The target is small ribosomal subunit protein uS5c from Bacillariophycidae.

Target sequence: MKNILTTEKLKEQVIKVDRVSKVTKGGKKLSFRAIIVVGYENGEVGIGVAKANDVINAFQKARANGLKNLIKFPLTKSLTIPHNIIGNFGACKVIMRPSIEGSGVIAGGAVRIVLEIAGVKNVIAKQLGSNNILNNAQASICALKSLTTKSQVNQKRNLN

Starting binder sequence: SEDEELKRIFARMENAPSPEDLPFPPSAEGIDEFAEAFEKDPQEAINKGLRWLIALREALKEARRRGLKLAEELLRRLEAIAEKIVEKFSQ

Predicted complex (target, then binder):
Amino acid sequence: MKNILTTEKLKEQVIKVDRVSKVTKGGKKLSFRAIIVVGYENGEVGIGVAKANDVINAFQKARANGLKNLIKFPLTKSLTIPHNIIGNFGACKVIMRPSIEGSGVIAGGAVRIVLEIAGVKNVIAKQLGSNNILNNAQASICALKSLTTKSQVNQKRNLN
Amino acid sequence: SEDEELKRIFARMENAPSPEDLPFPPSAEGIDEFAEAFEKDPQEAINKGLRWLIALREALKEARRRGLKLAEELLRRLEAIAEKIVEKFSQ
């Protein structure tokens, strides 16, 4: 569904850089993995992950990767989520519940970054299980992907 | 001048912010401004400067290919900043 807005400004945030060593014929080769969250604060958000032999190239690739993997979820008029949800990825579990307008984003770490870039302004979220940054961000994406609206649920139940 | 040529090269880079949204100049002064911002608030500096950083590095590579003498020094300074970024975000 298209929302009628002016050109939205892309938001992006680096959440982690990892050093990766590889052994080659010429000796050890240093590579970097970058993890970036991208979105438009309008119910669209994505995570990009990429490796390169220098960190700035890794950022460039990760940014592009995230833009190809944007997901869309139902963001309410009060800039929250429509219902409680759980996202799982690896050993990470993220729970989220809607909150009232003005409450802010009560979340930690990577989960907070994903929610802020996605445009969620009123939410309570908690990460359970592993504290892996990438997997917690992915679990947040999984949770957001699973959101449905009340209208969508009613339509499914009224089909025959 | 080489400074003016670098500005022209930068403006053509795929990731270059528009002039009205430019967080730092595409110059030695801009590198100093970014470094200063990074010391104060690393996350904010990266958030506002990521496109600029990518575009400036590509512009400096092109400037080096064209023989601009300023390119080697500025690339060296960007590499030093890149090392600081890796240290901060790899924790």
């Amino acid at each position: 569904m298209k929302n009628i807005l002016t050109t939205e400004k892309l938001k992006e945030q680096v959440i982690k850089v990892d050093r990766v060593s590889k052994v080659t014929k010429g000796g050890k080769k240093l590579s970097f993995r970058a993890i970036i969250v991208v979105g438009y604060e309008n119910g669209e958000v994505g995570i990009g992950v990429a490796k390169a032999n220098d960190v700035i190239n890794a950022f460039q690739k990760a940014r592009a990767n995230g833009l190809k993997n944007l997901i869309k979820f139902p963001l309410t008029k009060s800039l929250t989520i429509p219902h409680n949800i759980i996202g799982n990825f690896g050993a990470c579990k993220v729970i989220m519940r809607p909150s009232i307008e003005g409450s802010g984003v009560i979340a930690g770490g990577a989960v907070r970054i994903v929610l802020e870039i996605a445009g969620v302004k009123n939410v309570i979220a908690k990460q359970l299980g592993s504290n892996n940054i990438l997997n917690n961000a992915q679990a947040s994406i999984c949770a957001l992907k699973s959101l449905t609206t009340k209208s969508q649920v009613n339509q499914k139940r009224n089909l025959n | 001048s080489e400074d003016e040529e670098l500005k022209r090269i930068f403006a053509r880079m795929e990731n270059a912010p528009s002039p009205e949204d430019l967080p730092f100049p595409p110059s030695a002064e801009g590198i100093d401004e970014f470094a200063e911002a990074f010391e104060k608030d690393p996350q904010e500096a990266i958030n506002k400067g990521l496109r600029w950083l990518i575009a400036l590095r590509e512009a400096l590579k092109e400037a080096r290919r064209r023989g601009l003498k300023l390119a080697e020094e500025l690339l060296r300074r960007l590499e030093a900043i890149a090392e600081k970024i890796v240290e901060k975000f790899s924790q």

All structures and changes in binding described here are computed predictions, not measurements.

The first variant has proline in place of Ala80, a residue in the binder's fourth helix with no steady hold on the target. Predicted affinity is essentially unchanged, so the starting design remains the running best. Proline makes no lasting contact either, and binder Ile54 loses its contact with target Phe59 at no evident cost.

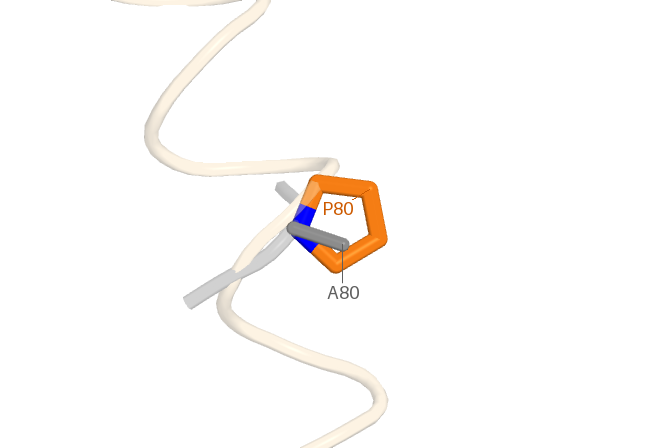
Proline in place of Ala80, with no target residue near enough to draw; close-ups show old side chains in gray, new ones in orange and target residues in blue. Dashes in these pictures mark polar contacts in a single prediction; only those that persist from model to model count as bonds in the text.

Proline in place of Glu14 alters a binder loop residue that also lacks steady target contacts. Predicted affinity increases, and this becomes the running best. Pro14 does not engage the target, but binder Arg57 now packs against target Asp54 and binder Glu58 hydrogen-bonds to target Gln60, while binder Leu53 leaves target Ile56. The benefit may be indirect, perhaps from a stiffer loop.

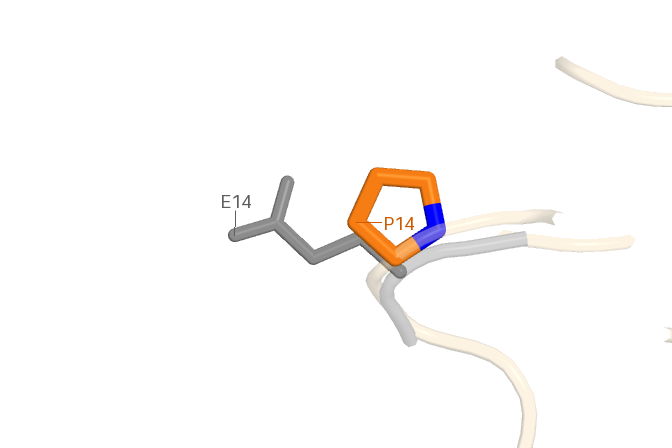
Proline in place of Glu14, with no target residue close enough to show.

In the fourth helix, binder Val86 nestles against target Val17, Arg19, Phe32 and Val55. With methionine in place of Val86, predicted affinity decreases sharply. Methionine keeps only Phe32, and binder Phe89 loses both its packing on target Val14 and its backbone hydrogen bond to target Val17. The longer side chain probably fits poorly where compact valine sat.

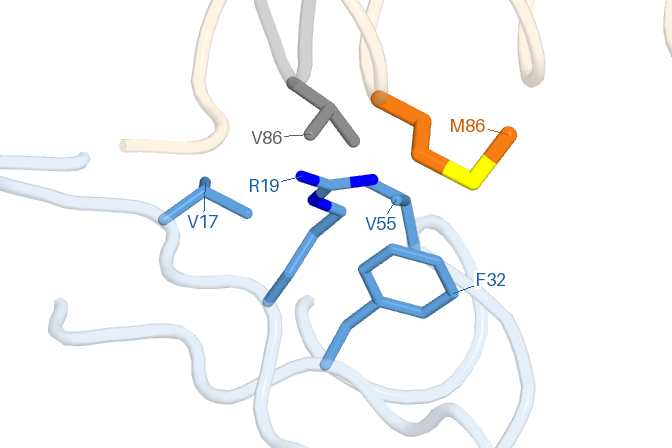
Methionine in place of Val86, with target Val17, Arg19, Phe32 and Val55.

Next comes arginine in place of Ile85, the neighboring binder residue, which rests on target Phe59. Predicted affinity decreases. Arginine finds no steady partner, and although some contacts form elsewhere, the backbone bond from binder Phe89 is lost. A charged side chain is likely a poor replacement for hydrophobic cover on the aromatic ring.

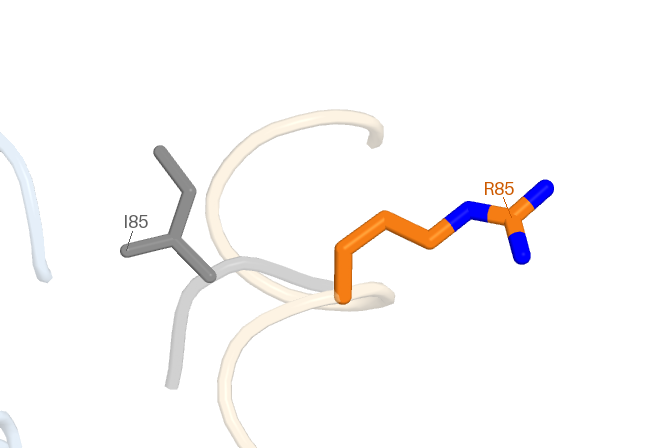
Arginine in place of Ile85, with the old binder laid onto the new pose and no target residue in range.

Lysine in place of Leu50 changes a residue in the binder's third helix that packs against target Glu12 and Phe59. The result is a large decrease in predicted affinity. The variant cannot be placed on the target with confidence, so its contacts are unknown. Burying a charge beside Phe59 may be too costly, even with Glu12 nearby.

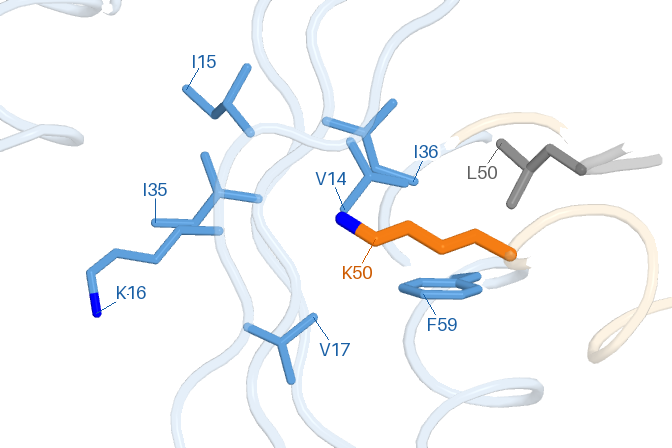
Lysine in place of Leu50, laid onto the earlier pose, with target Val14, Ile15, Lys16, Val17, Ile35, Ile36 and Phe59.

Proline in place of Leu50 alters the same point of contact with target Glu12 and Phe59. Predicted affinity again decreases steeply. Proline touches target Gln60 instead, and the hydrogen bond from binder Glu58 to that residue disappears. Losing leucine's hydrophobic reach probably matters, and proline may also distort the helix.

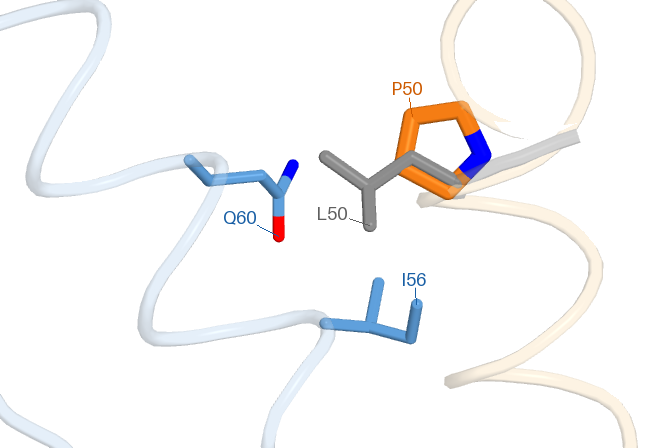
Proline in place of Leu50, with the old binder laid onto the new pose and target Ile56 and Gln60 shown.

Further along the third helix, binder Arg57 packs against target Asp54 and Ile56 and forms a salt bridge with the aspartate. With glutamate in place of Arg57, predicted affinity increases, giving a new running best that also carries Pro14. Glutamate still touches Ile56 but sits near the like charge of Asp54, which alone would seem unfavorable. However, binder Lys61 now forms a salt bridge with Asp54, and binder Leu78 reaches Ile56. These new contacts may outweigh the repulsion.

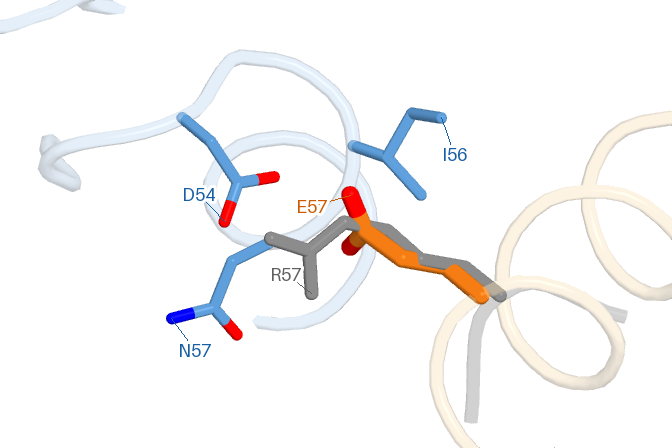
Glutamate in place of Arg57, with target Asp54, Ile56 and Asn57.

The next variant has asparagine in place of Leu50, which in the running best contacts target Glu12, Ile36 and Phe59. Predicted affinity decreases greatly. Asparagine hydrogen-bonds to Glu12 but gives up the hydrophobic packing, and binder Ile54 also loses target Phe59. Together with lysine and proline, this suggests that the site needs a sizable nonpolar side chain suited to a helix.

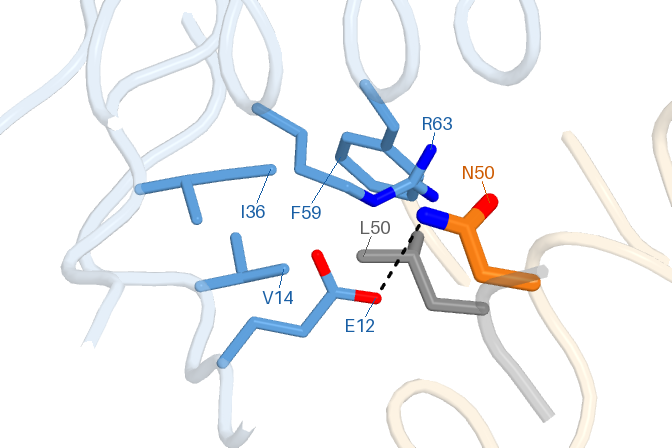
Asparagine in place of Leu50, with target Glu12, Val14, Ile36, Phe59 and Arg63.

Binder Arg51, in the third helix, lies against target Arg63 despite their shared positive charge. Tyrosine in place of Arg51 brings a large decrease in predicted affinity. Tyrosine packs against and hydrogen-bonds to target Gln60, while binder Ile46, Asn47 and Leu50 lose their respective contacts with target Val14, Gln13 and Glu12. The helix seems to shift away from that target strand, and new packing elsewhere does not compensate.

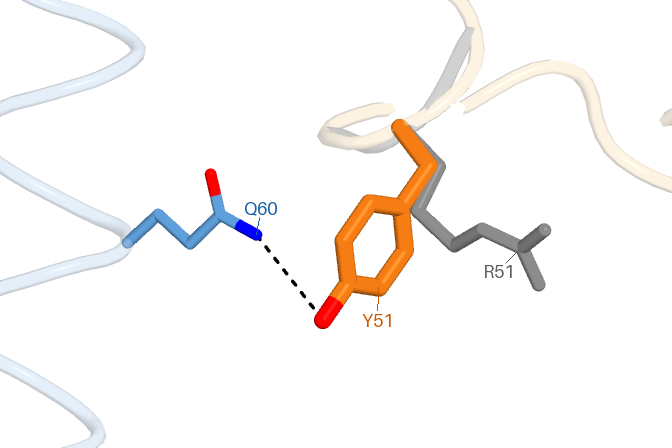
Tyrosine in place of Arg51, with the old binder laid onto the new pose and target Gln60 shown.

Leucine in place of Ile54 reshapes a third-helix binder residue that sits against target Phe59 and Gln60. Predicted affinity decreases markedly. Leucine touches target Ile56, Asn57 and Gln60 but misses Phe59, and the salt bridge from binder Lys61 breaks. Since the two side chains are equal in size, isoleucine's branching close to the backbone is probably what fits here.

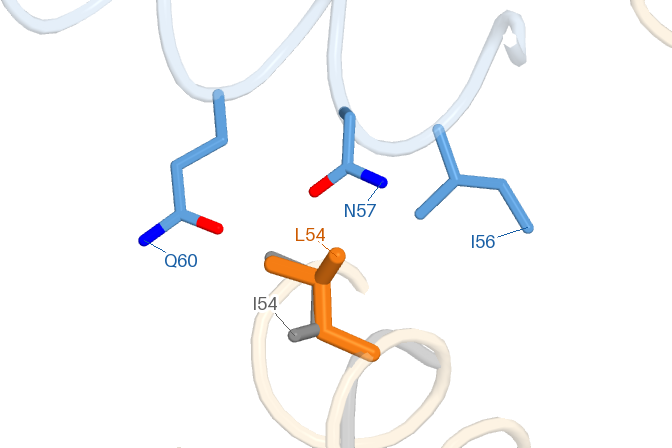
Leucine in place of Ile54, with the old binder laid onto the new pose and target Ile56, Asn57 and Gln60 shown.

Tryptophan in place of Ile54 puts a large ring where the binder met target Phe59 and Gln60. Here too, the decrease in predicted affinity is large. Tryptophan packs against target Ile56 and Gln60 and hydrogen-bonds to target Asn57, but misses Phe59. Binder Glu57, Glu58 and Lys61 all lose contacts, so this shape also appears to unsettle the rest of the helix.

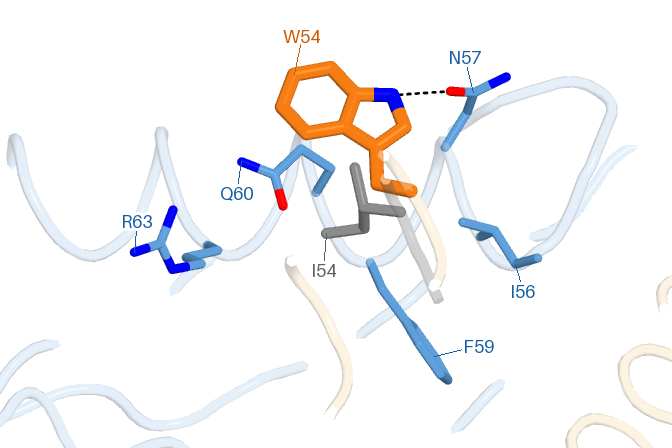
Tryptophan in place of Ile54, with target Ile56, Asn57, Phe59, Gln60 and Arg63.

Methionine in place of Val86 returns, now on the running best containing Glu57, where valine still touches target Val17, Arg19, Phe32 and Val55. Predicted affinity decreases sharply. Methionine keeps all but Val55 this time, while binder Ile54 comes off target Phe59 and binder Leu78 off target Ile56. The extra length may hold the helices away from the target.

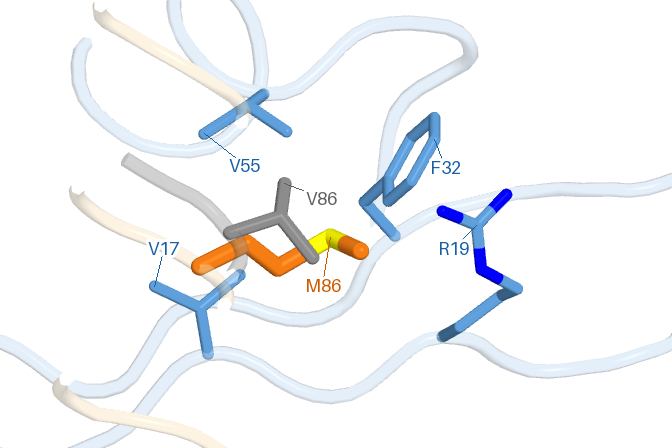
Methionine in place of Val86 in the Glu57 design, with target Val17, Arg19, Phe32 and Val55.

Aspartate in place of Val86 brings a negative charge to this same cluster of target residues. A large decrease in predicted affinity follows. Aspartate forms a salt bridge with target Arg19 and still touches Phe32, but loses Val17 and Val55. The ion pair apparently cannot replace a close hydrophobic fit; like methionine, aspartate fails to keep Val55.

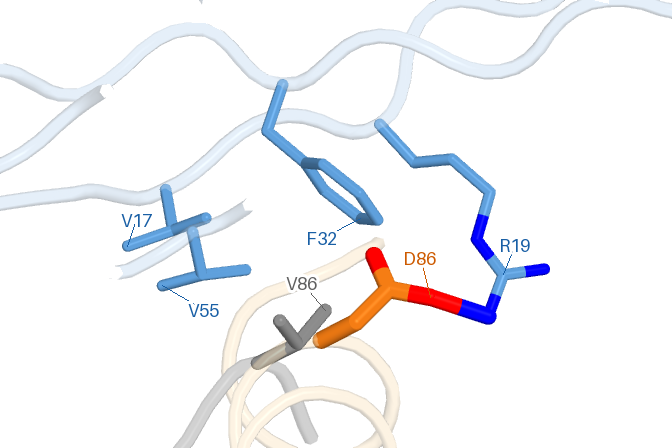
Aspartate in place of Val86, with target Val17, Arg19, Phe32 and Val55.

Binder Ala82, in the fourth helix, only grazes target Val55. With isoleucine in place of Ala82, predicted affinity decreases substantially. Isoleucine packs against target Val55 and Ile56, but binder Ile54 loses target Phe59 and binder Glu58 loses its bond to target Gln60. Despite new hydrogen bonds elsewhere, the added bulk probably acts as a wedge in a narrow gap.

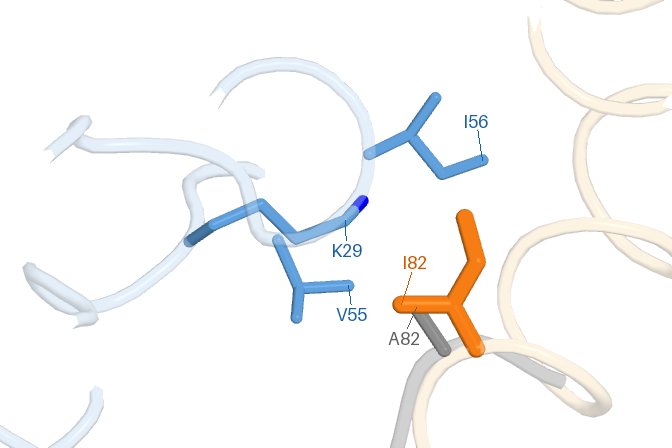
Isoleucine in place of Ala82, with target Lys29, Val55 and Ile56.

Valine in place of Ile46 shortens a third-helix binder residue that rests on target Val14. Predicted affinity increases, and the substitution joins Pro14 and Glu57 in the running best. Valine keeps the same contact and no others are gained, so the contacts do not explain the improvement. The smaller side chain may simply fit more easily.

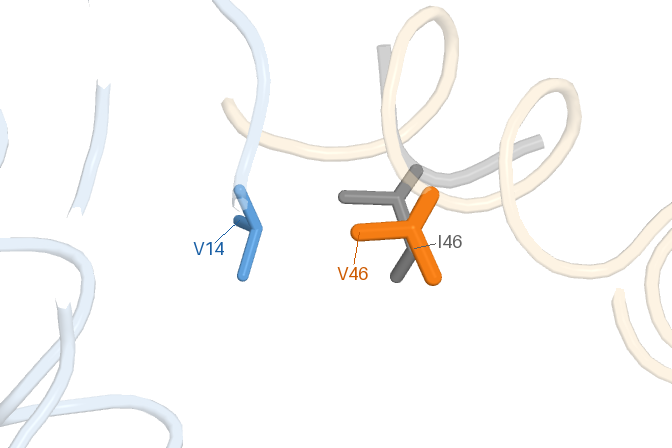
Valine in place of Ile46, with target Val14.

Serine in place of Asn15 changes a binder loop residue that now just brushes target Gln60 and Arg63. Predicted affinity holds about level, and the running best keeps asparagine. Serine makes only a glancing contact with Gln60, suggesting that this position contributes little.

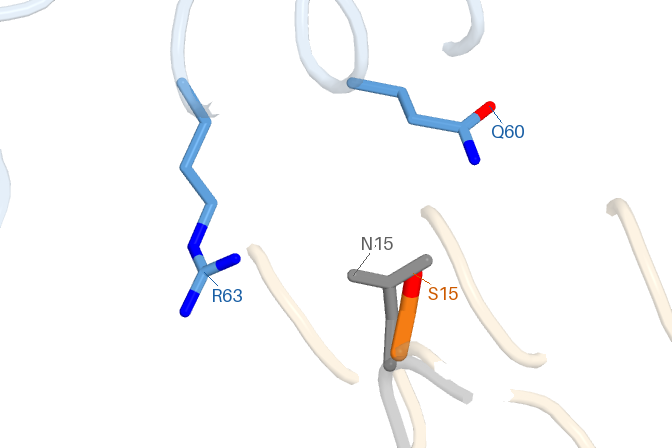
Serine in place of Asn15, with target Gln60 and Arg63.

Aspartate in place of Glu57 shortens the binder side chain that touches target Ile56 and lies near target Asp54. Predicted affinity stays about the same, so glutamate is retained. Aspartate keeps both relationships, though binder Leu53 loses its contact with Ile56. The length of the acidic side chain seems to matter little.

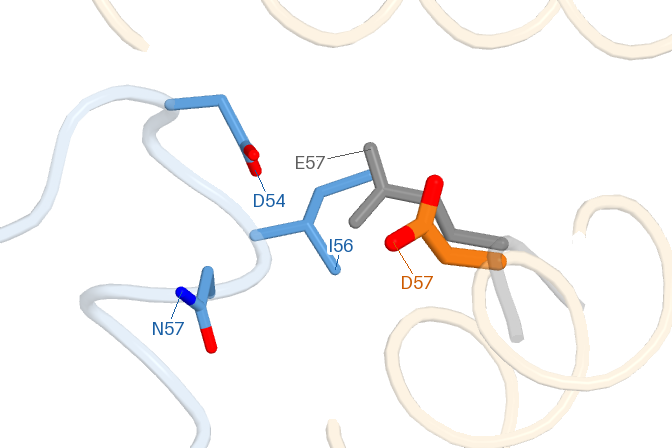
Aspartate in place of Glu57, with target Asp54, Ile56 and Asn57.

The best design overall has proline in place of Glu14, valine in place of Ile46 and glutamate in place of Arg57. Its predicted affinity is far higher than that of the starting design, and its interface is modelled with confidence.

Final binder sequence: SEDEELKRIFARMPNAPSPEDLPFPPSAEGIDEFAEAFEKDPQEAVNKGLRWLIALEEALKEARRRGLKLAEELLRRLEAIAEKIVEKFSQ

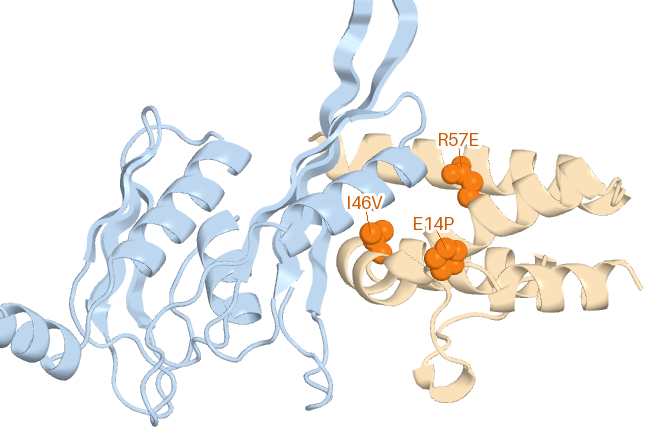
The final complex, with the target in pale blue, the binder in pale orange and side chains that differ from the start as orange spheres.

The predictions favor closely fitted nonpolar side chains on the binder's third and fourth helices. Binder Leu50, Ile54 and Ile85 cover target Phe59, with leucine preferred at 50, a β-branched isoleucine at 54 and a hydrophobic residue at 85. Compact binder Val86 fits among target Val17, Arg19, Phe32 and Val55, beside the backbone hydrogen bond from binder Phe89 to target Val17. Small side chains suit binder position 46, where valine meets target Val14, and position 82, where alanine lies against target Ile56.

Elsewhere on the binder, the predictions favor proline at loop position 14, an acidic residue at 57 and arginine over tyrosine at 51, even though the last two preferences put like charges close together. They disfavor charged or polar residues in the hydrophobic contacts, proline at 50, a changed shape at 54 and extra bulk at 82 or 86, even when the substitution gains a hydrogen bond or salt bridge of its own.